The target is a TonB-like protein from Gallaecimonas pentaromativorans. Its binding site combines an exposed strand edge with the face of a neighbouring helix.

Target sequence: MKRILLPALLALAGCSEQPEPQACQGLAACAAQMQQRVVSHADWVCHPELAQYLVVVTVRLDRQGQALGLGVSHSSGNSMVDNQSLEAVQQSLPLYEVSSLSDADFAEASEINFTFAGLDR

Starting minibinder, 75 residues: SIRPFAEKRGDELVVTLTDERERELTQIPFRFEAGEIDAIVDRLRQKMKDNGFAPMGYEDARNMLRILIELFDNQ

In silico complex, binder last:
Amino acid sequence: MKRILLPALLALAGCSEQPEPQACQGLAACAAQMQQRVVSHADWVCHPELAQYLVVVTVRLDRQGQALGLGVSHSSGNSMVDNQSLEAVQQSLPLYEVSSLSDADFAEASEINFTFAGLDR
Amino acid sequence: SIRPFAEKRGDELVVTLTDERERELTQIPFRFEAGEIDAIVDRLRQKMKDNGFAPMGYEDARNMLRILIELFDNQ
């Protein structure tokens, strides 16, 4: 009854589906899940007037997915957009997906770049 | 352009500055002082100037440091 309305509401409010947390298997799948979850918290990505911007945020993680460090590695040139992208990463913590990775895969994922690009890019 | 990255190492905040090729140019350590964010911002911006870089915009530096501090302050 309500599930059809729920996806429509999410599309209207955020322009992208916000994934539910779930186990992922392997570096590529976990990275994709984290990327989508993090970007879903960045309100600016869905805003038409800001859709031209691109930000990259780099995060260093511990094995539990908590942030040990954080920085904007590619600025959009707009401080509001950059700040919202940093806050989107903060709101996604812990990035628990990394706890399911092998030691070798975690070593690759322990410093992760998240790309925030407007929908019309 | 210069890419700052902030992290906590023990009781210090360390800002690492790199170029676009990811080469480390310098590290600027600060003592972690929860609740005095504007003083930390001023010191970061001054350290950038002392090392020959244009300082980060104040709001950008403040937001970056606020987020990192909130991750590590009693929360």

All structures and outcomes here are computed, so experiments might show something different.

At the start, the binder's first strand lies along the target's strand: binder Arg3 hydrogen-bonds to the backbone of target Ser73, Phe5 rests on Thr58, Arg60, Gly69 and Leu70, Ala6 pairs backbones with Leu70, and Glu7 forms a salt bridge with Arg60. The binder's second helix contributes Asp60, Ile67, Leu71 and Phe72. Each variant is made from and compared with the working design, the best so far.

## Variant 1

Is Pro4Ile/Gly57Pro a gain, a loss or neutral for predicted binding?

A gain, and it becomes the working design. Binder Pro4 only grazes target Gly71 and Val72, whereas Ile4 forms a backbone hydrogen bond with Val72. Proline lacks an amide hydrogen, so replacing it plausibly extends the strand pairing. Binder Pro57 brushes target Ser79, the Asp60 backbone bonds to target Asn83, and Leu71 gains target Leu70 and Gln90. Neither change can be credited alone.

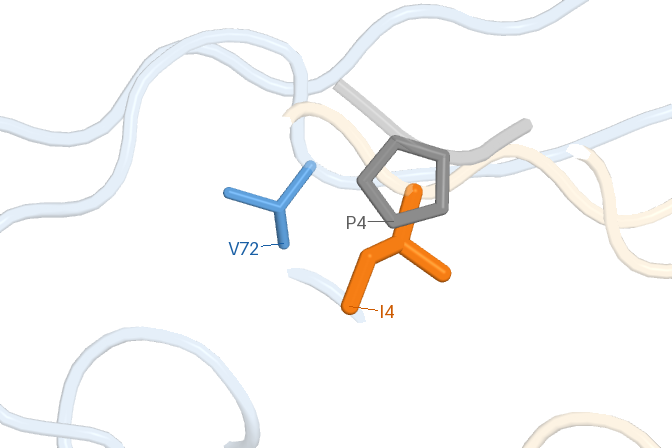
Pro4Ile beside target Val72, with the old side chain gray, the new one orange and the target blue. In every panel, a dashed line is a polar contact in that particular model; the text goes by what most predictions agree on, which may be fewer bonds.

## Variant 2

Does Leu68Ile/Phe72Trp enhance modelled binding?

No, it reduces it. Binder Leu68 sits against target Leu70, which isoleucine hardly reaches. Binder Phe72 covers target Ala67, Leu68 and Gly69, and tryptophan trades this for a hydrogen bond to the Ala67 backbone. The lost nonpolar packing seems to outweigh the new contacts.

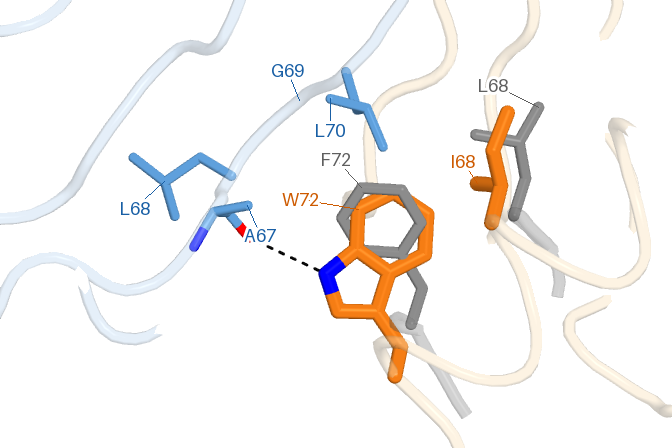
Leu68Ile/Phe72Trp with target Ala67, Leu68, Gly69 and Leu70.

## Variant 3

True or false: relative to the working design, Phe5Leu/Lys8Tyr is predicted to favor binding.

False; it is strongly disfavored. Binder Leu5 touches target Leu70 and Gly71 but gives up Thr58, Arg60 and Gly69, suggesting that this patch needs a broad ring. Binder Arg3 also loses its bond to target Ser73. A new backbone bond from Tyr8 to target Leu68 does not compensate.

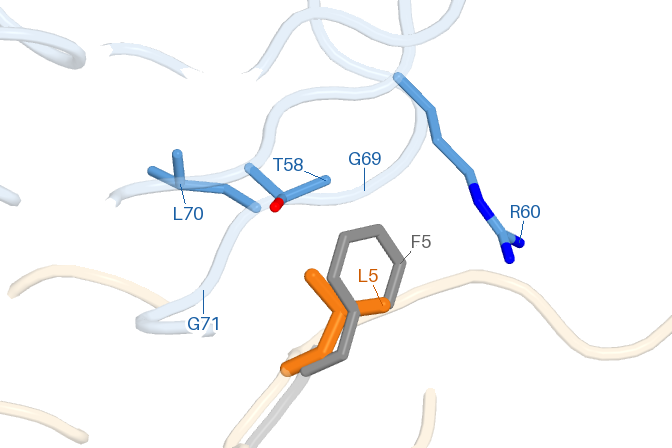
Phe5Leu with target Thr58, Arg60, Gly69, Leu70 and Gly71.

## Variant 4

Gain, loss or neutral: what is expected of Glu7Ile/Phe72Glu?

A large loss in predicted binding. The binder cannot be placed reliably, so its new contacts are unknown. Ile7 cannot keep the salt bridge to target Arg60, and Glu72 puts a charge where a ring lay against target Leu68. Either could be responsible.

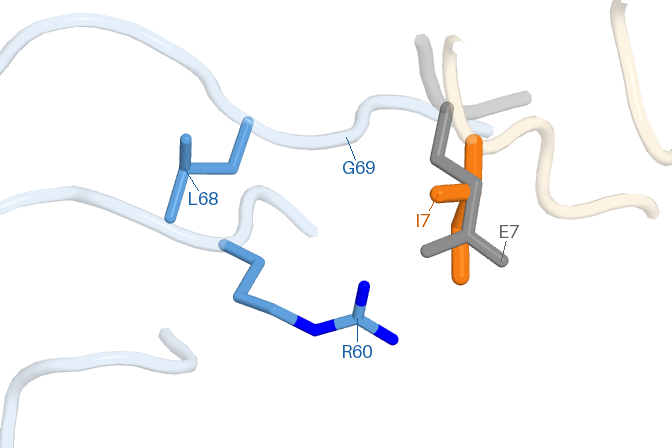
Glu7Ile laid onto the earlier design's pose, near target Arg60, Leu68 and Gly69.

## Variant 5

Is Phe5Gln/Lys8Tyr/Ile67Ser expected to enhance binding?

No, predicted binding falls sharply, and no dependable pose emerges. The binder loses both the Phe5 ring over the target's strands and the Ile67 side chain against target Asn83 and Glu87. Smaller polar replacements probably cover these surfaces poorly, though the three changes cannot be separated.

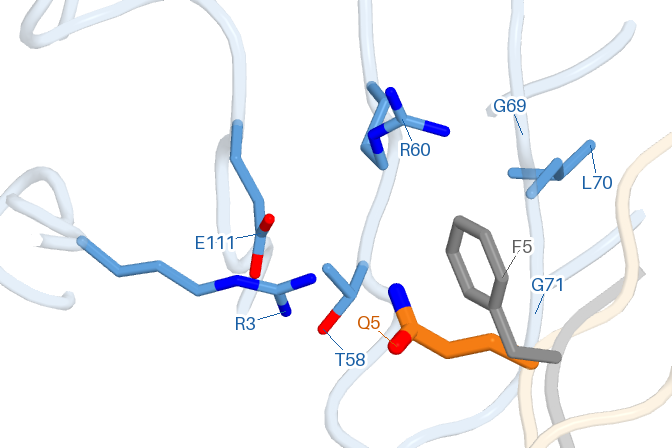
Phe5Gln with target residues including Thr58, Arg60, Gly69 and Leu70.

## Variant 6

True or false: Phe72Tyr would favor binding in the model.

False; it would disfavor it. Binder Phe72 lies on target Ala67, Leu68 and Gly69, while Tyr72 holds no lasting contact. The only chemical difference is a hydroxyl, which may be too bulky or too polar for this spot.

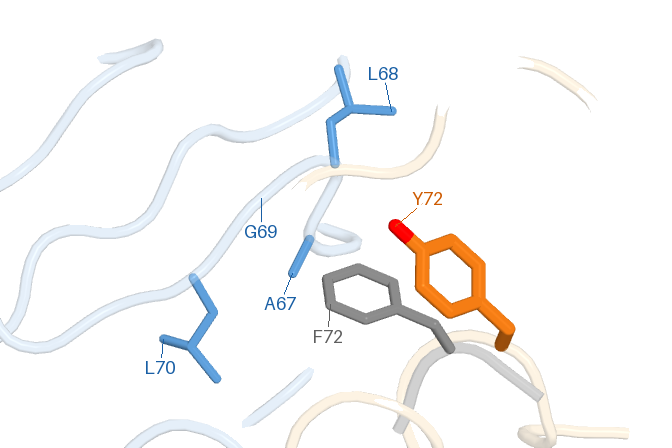
Phe72Tyr near target Ala67, Leu68, Gly69 and Leu70.

## Variant 7

Does Ala6Leu count as a gain, a loss or neutral for computed binding?

A loss. The backbone pairing with target Leu70 survives, and binder Leu68 gains target Leu86. However, binder Asp60 loses its bond to target Asn83, and Phe72 leaves target Ala67. The larger side chain may nudge the binder's helix out of position.

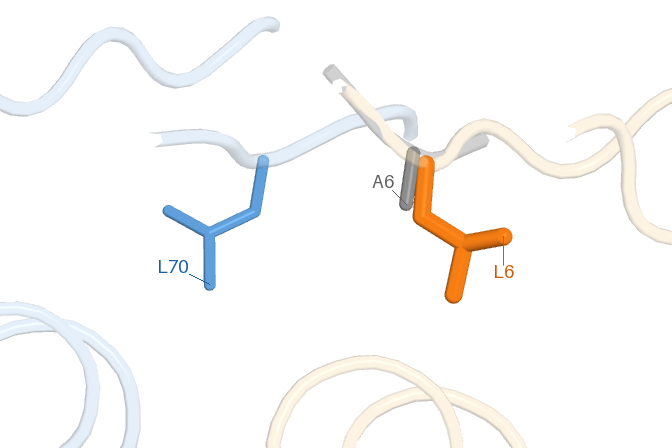
Ala6Leu beside target Leu70.

## Variant 8

Does Pro57Gln/Ile67Pro/Glu70Ser strengthen predicted binding?

No, it weakens it greatly. Binder residue 67 moves from target Asn83 and Glu87 to Gln90 and Leu93, and Ser70 lacks the glutamate's light touch on Gln90. Binder Gln57 settles on target Ser79, but Asp60 loses Ser79 and Asn83, and Arg3 its bond to target Ser73. Proline interrupts helical hydrogen bonding, so a distorted helix is a likely contributor.

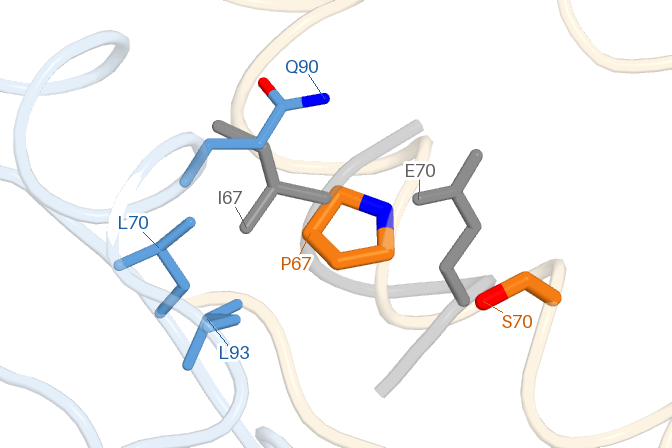
Ile67Pro/Glu70Ser near target Leu70, Gln90 and Leu93, with the old binder laid onto the new pose.

## Variant 9

True or false: Ala6Phe is expected to favor binding.

False; it is expected to disfavor it. The backbone bond to target Leu70 remains, and the contacts do not explain the decline. Together with Ala6Leu, it suggests little room for bulk here.

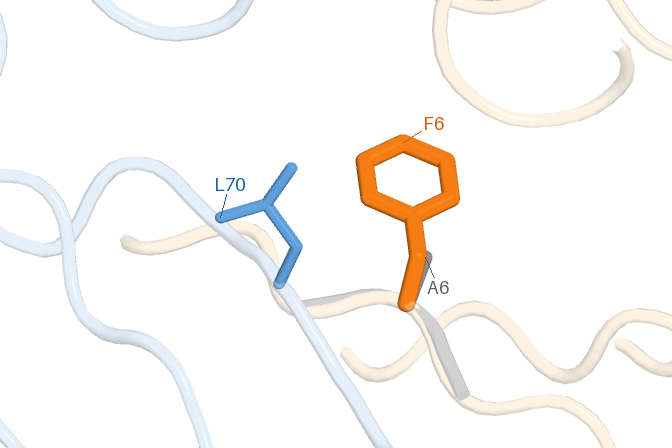
Ala6Phe beside target Leu70.

## Variant 10

Is Met56Arg/Ile67Pro a gain, a loss or neutral in the model?

A large loss. Binder Arg56 gives up methionine's faint contact with target Ser79, and residue 67 shifts from target Asn83 and Glu87 to Leu70 and Gln90. Binder Leu71 leaves those latter residues, and Asp60 loses its bond to target Asn83. Again, proline may be disturbing the helix.

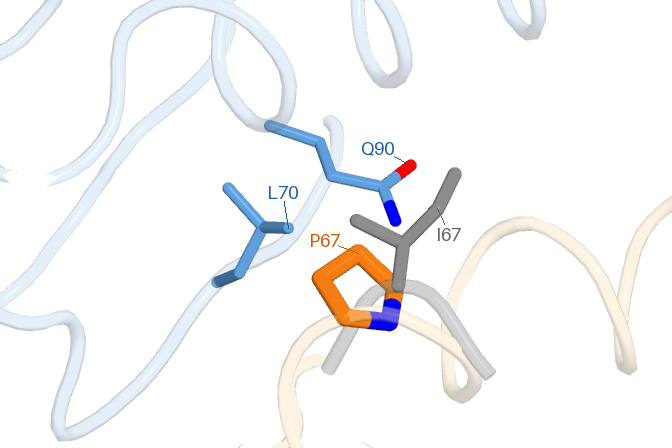
Ile67Pro near target Leu70 and Gln90, with the old binder laid onto the new pose.

## Variant 11

Does Pro29Val enhance computed binding?

Yes, and Val29 joins the working design. Neither residue makes steady contact with the target, so the interface offers no explanation. The position lies in the binder's third strand, where valine generally fits better than proline and may steady the sheet.

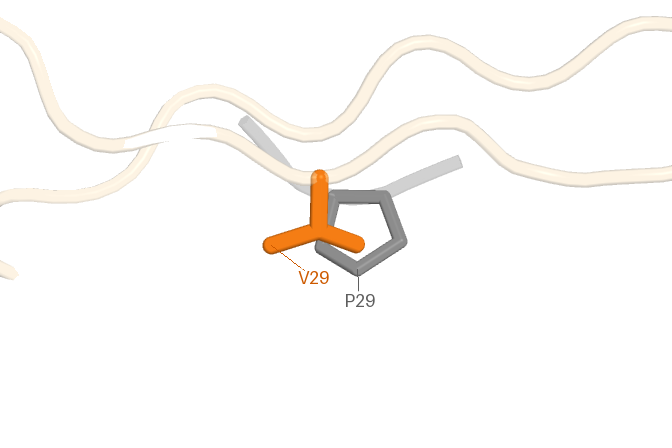
Pro29Val, with no target residue close enough to draw.

## Variant 12

True or false: Thr18Ser/Glu22Asp/Leu68Phe is predicted to favor binding.

True, and all three changes are carried forward. Binder Leu68 rests on target Leu70, while Phe68 spans Leu70 and Leu86, linking the target's strand and helix. Binder Met64 also gains Leu86, although Leu71 leaves target Gln90. Binder positions 18, in the second strand, and 22, in a loop, stay off the interface. Fuller hydrophobic packing is the likeliest reason, but Phe68 is not tested alone.

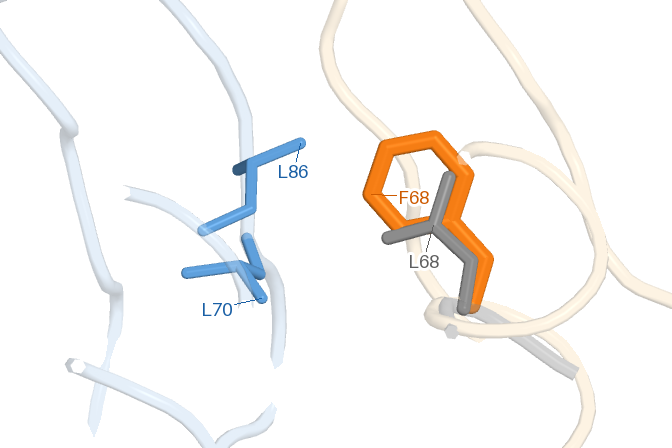
Leu68Phe with target Leu70 and Leu86.

## Variant 13

Gain, loss or neutral: how does Ala6Lys/Phe72Leu affect modelled binding?

It is a large loss, with no trustworthy pose. Lysine brings length and charge to the position paired with target Leu70, while leucine replaces the ring on target Leu68 and Gly69. Both binder positions have proved sensitive alone, so both may contribute.

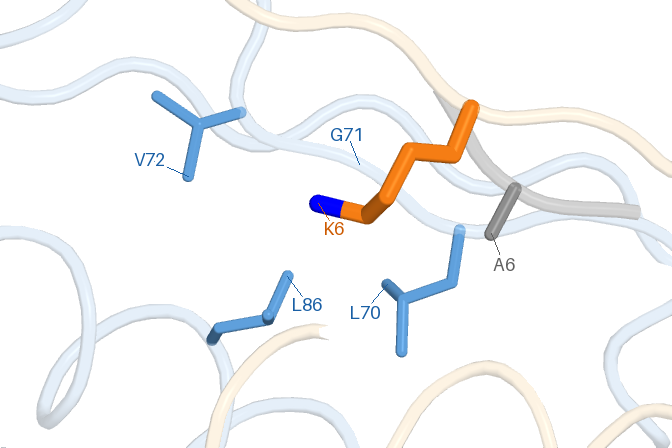
Ala6Lys with target Leu70, Gly71, Val72 and Leu86.

## Variant 14

Is Ile2Val predicted to enhance binding?

No, it is about the same, and the working design keeps Ile2. This binder loop residue only skims target Val72, so losing that contact with the shorter valine apparently costs little.

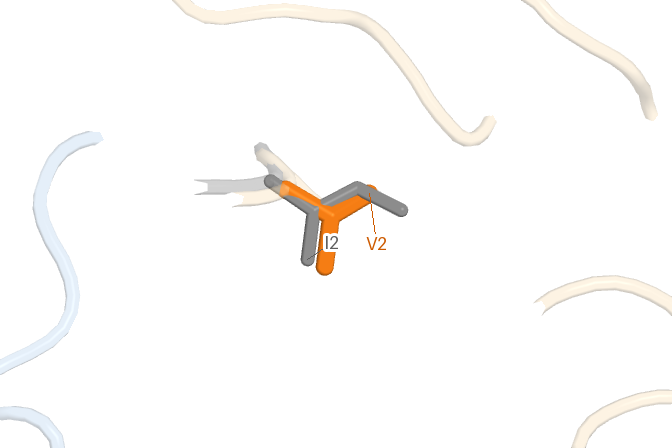
Ile2Val, with no target residue near enough to show.

## Variant 15

True or false: Ala6His/Ile67Asp would favor computed binding.

False; it would strongly disfavor it, and the binder's placement becomes uncertain. Histidine may crowd the pairing with target Leu70. Aspartate replaces an isoleucine lying on target Asn83, Leu86 and Glu87, and its charge could repel Glu87.

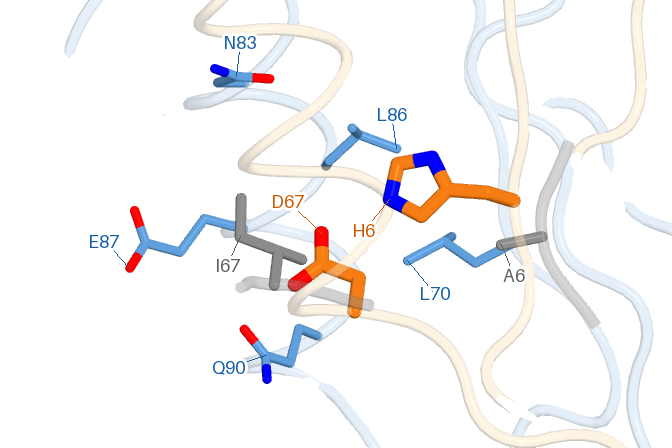
Ala6His/Ile67Asp laid onto the earlier design's pose, with target Leu70, Asn83, Leu86, Glu87 and Gln90.

## Variant 16

Is Asp60Asn/Ile67Val a gain, a loss or neutral for expected binding?

A loss. Binder Asn60 preserves the aspartate's contacts with target Ser79 and Asn83. Binder Val67 keeps target Glu87 and gains Gln90, but no longer reaches Asn83 or Leu86. This points to the shorter side chain, though removing the charge at position 60 may also matter.

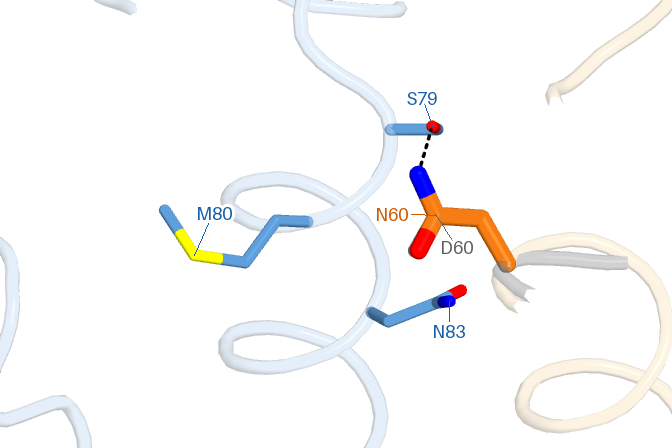
Asp60Asn with target Ser79, Met80 and Asn83.

## Variant 17

Does Asp60His/Ile67Asn improve modelled binding?

No, it reduces it. Binder His60 keeps the existing contacts and adds target Met80. Binder Asn67 hydrogen-bonds to target Glu87 and, through its backbone, Gln90, while binder Asn63 also bonds to Glu87. These bonds compete with water and probably cannot repay the loss of isoleucine's packing.

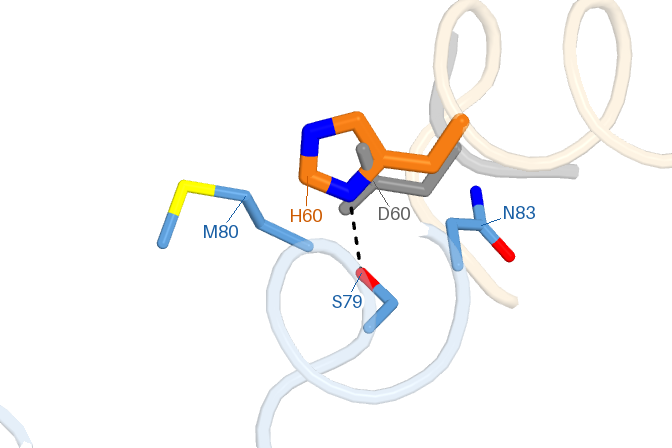
Asp60His with target Ser79, Met80 and Asn83.

## What the target wants

The best design is variant 12, predicted to bind far better than the start. It carries Pro4Ile/Thr18Ser/Glu22Asp/Pro29Val/Gly57Pro/Leu68Phe.

Final sequence: SIRIFAEKRGDELVVTLSDERDRELTQIVFRFEAGEIDAIVDRLRQKMKDNGFAPMPYEDARNMLRIFIELFDNQ

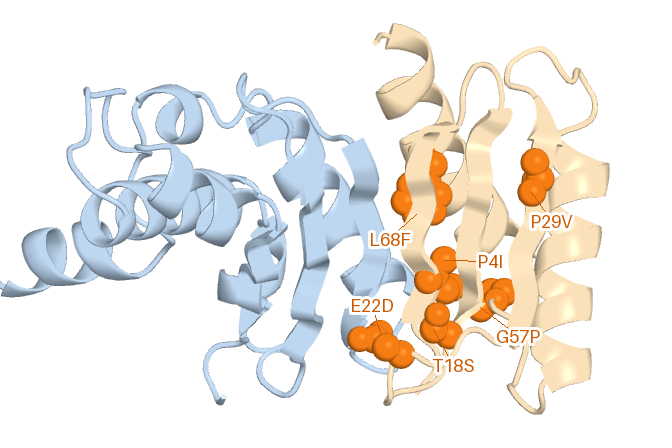
The final complex, with the target pale blue, the binder pale orange and side chains that differ from the start as orange spheres.

The predictions favor a binder strand whose backbone pairs with target Val72 and Leu70, through a non-proline residue at position 4 and a small alanine at 6. Around them, the best design keeps Arg3 on target Ser73, an aromatic Phe5 over target Thr58 and Arg60, and an acidic Glu7 beside that arginine.

On the binder's helix, they favor hydrophobic packing: Ile67 against the target's helix, Phe68 across target Leu70 and Leu86, Met64 and Leu71 alongside, and Phe72 on target Leu68 and Gly69. Binder Asp60 supplies hydrogen bonds to target Ser79 and Asn83.

They disfavor bulk at binder position 6 and tyrosine at 72, each tested alone. Evidence from combined changes also argues against replacing Phe5, Glu7 or Phe72, and against proline, shorter or polar residues at 67. Extra hydrogen bonds here do not appear to make up for lost nonpolar packing.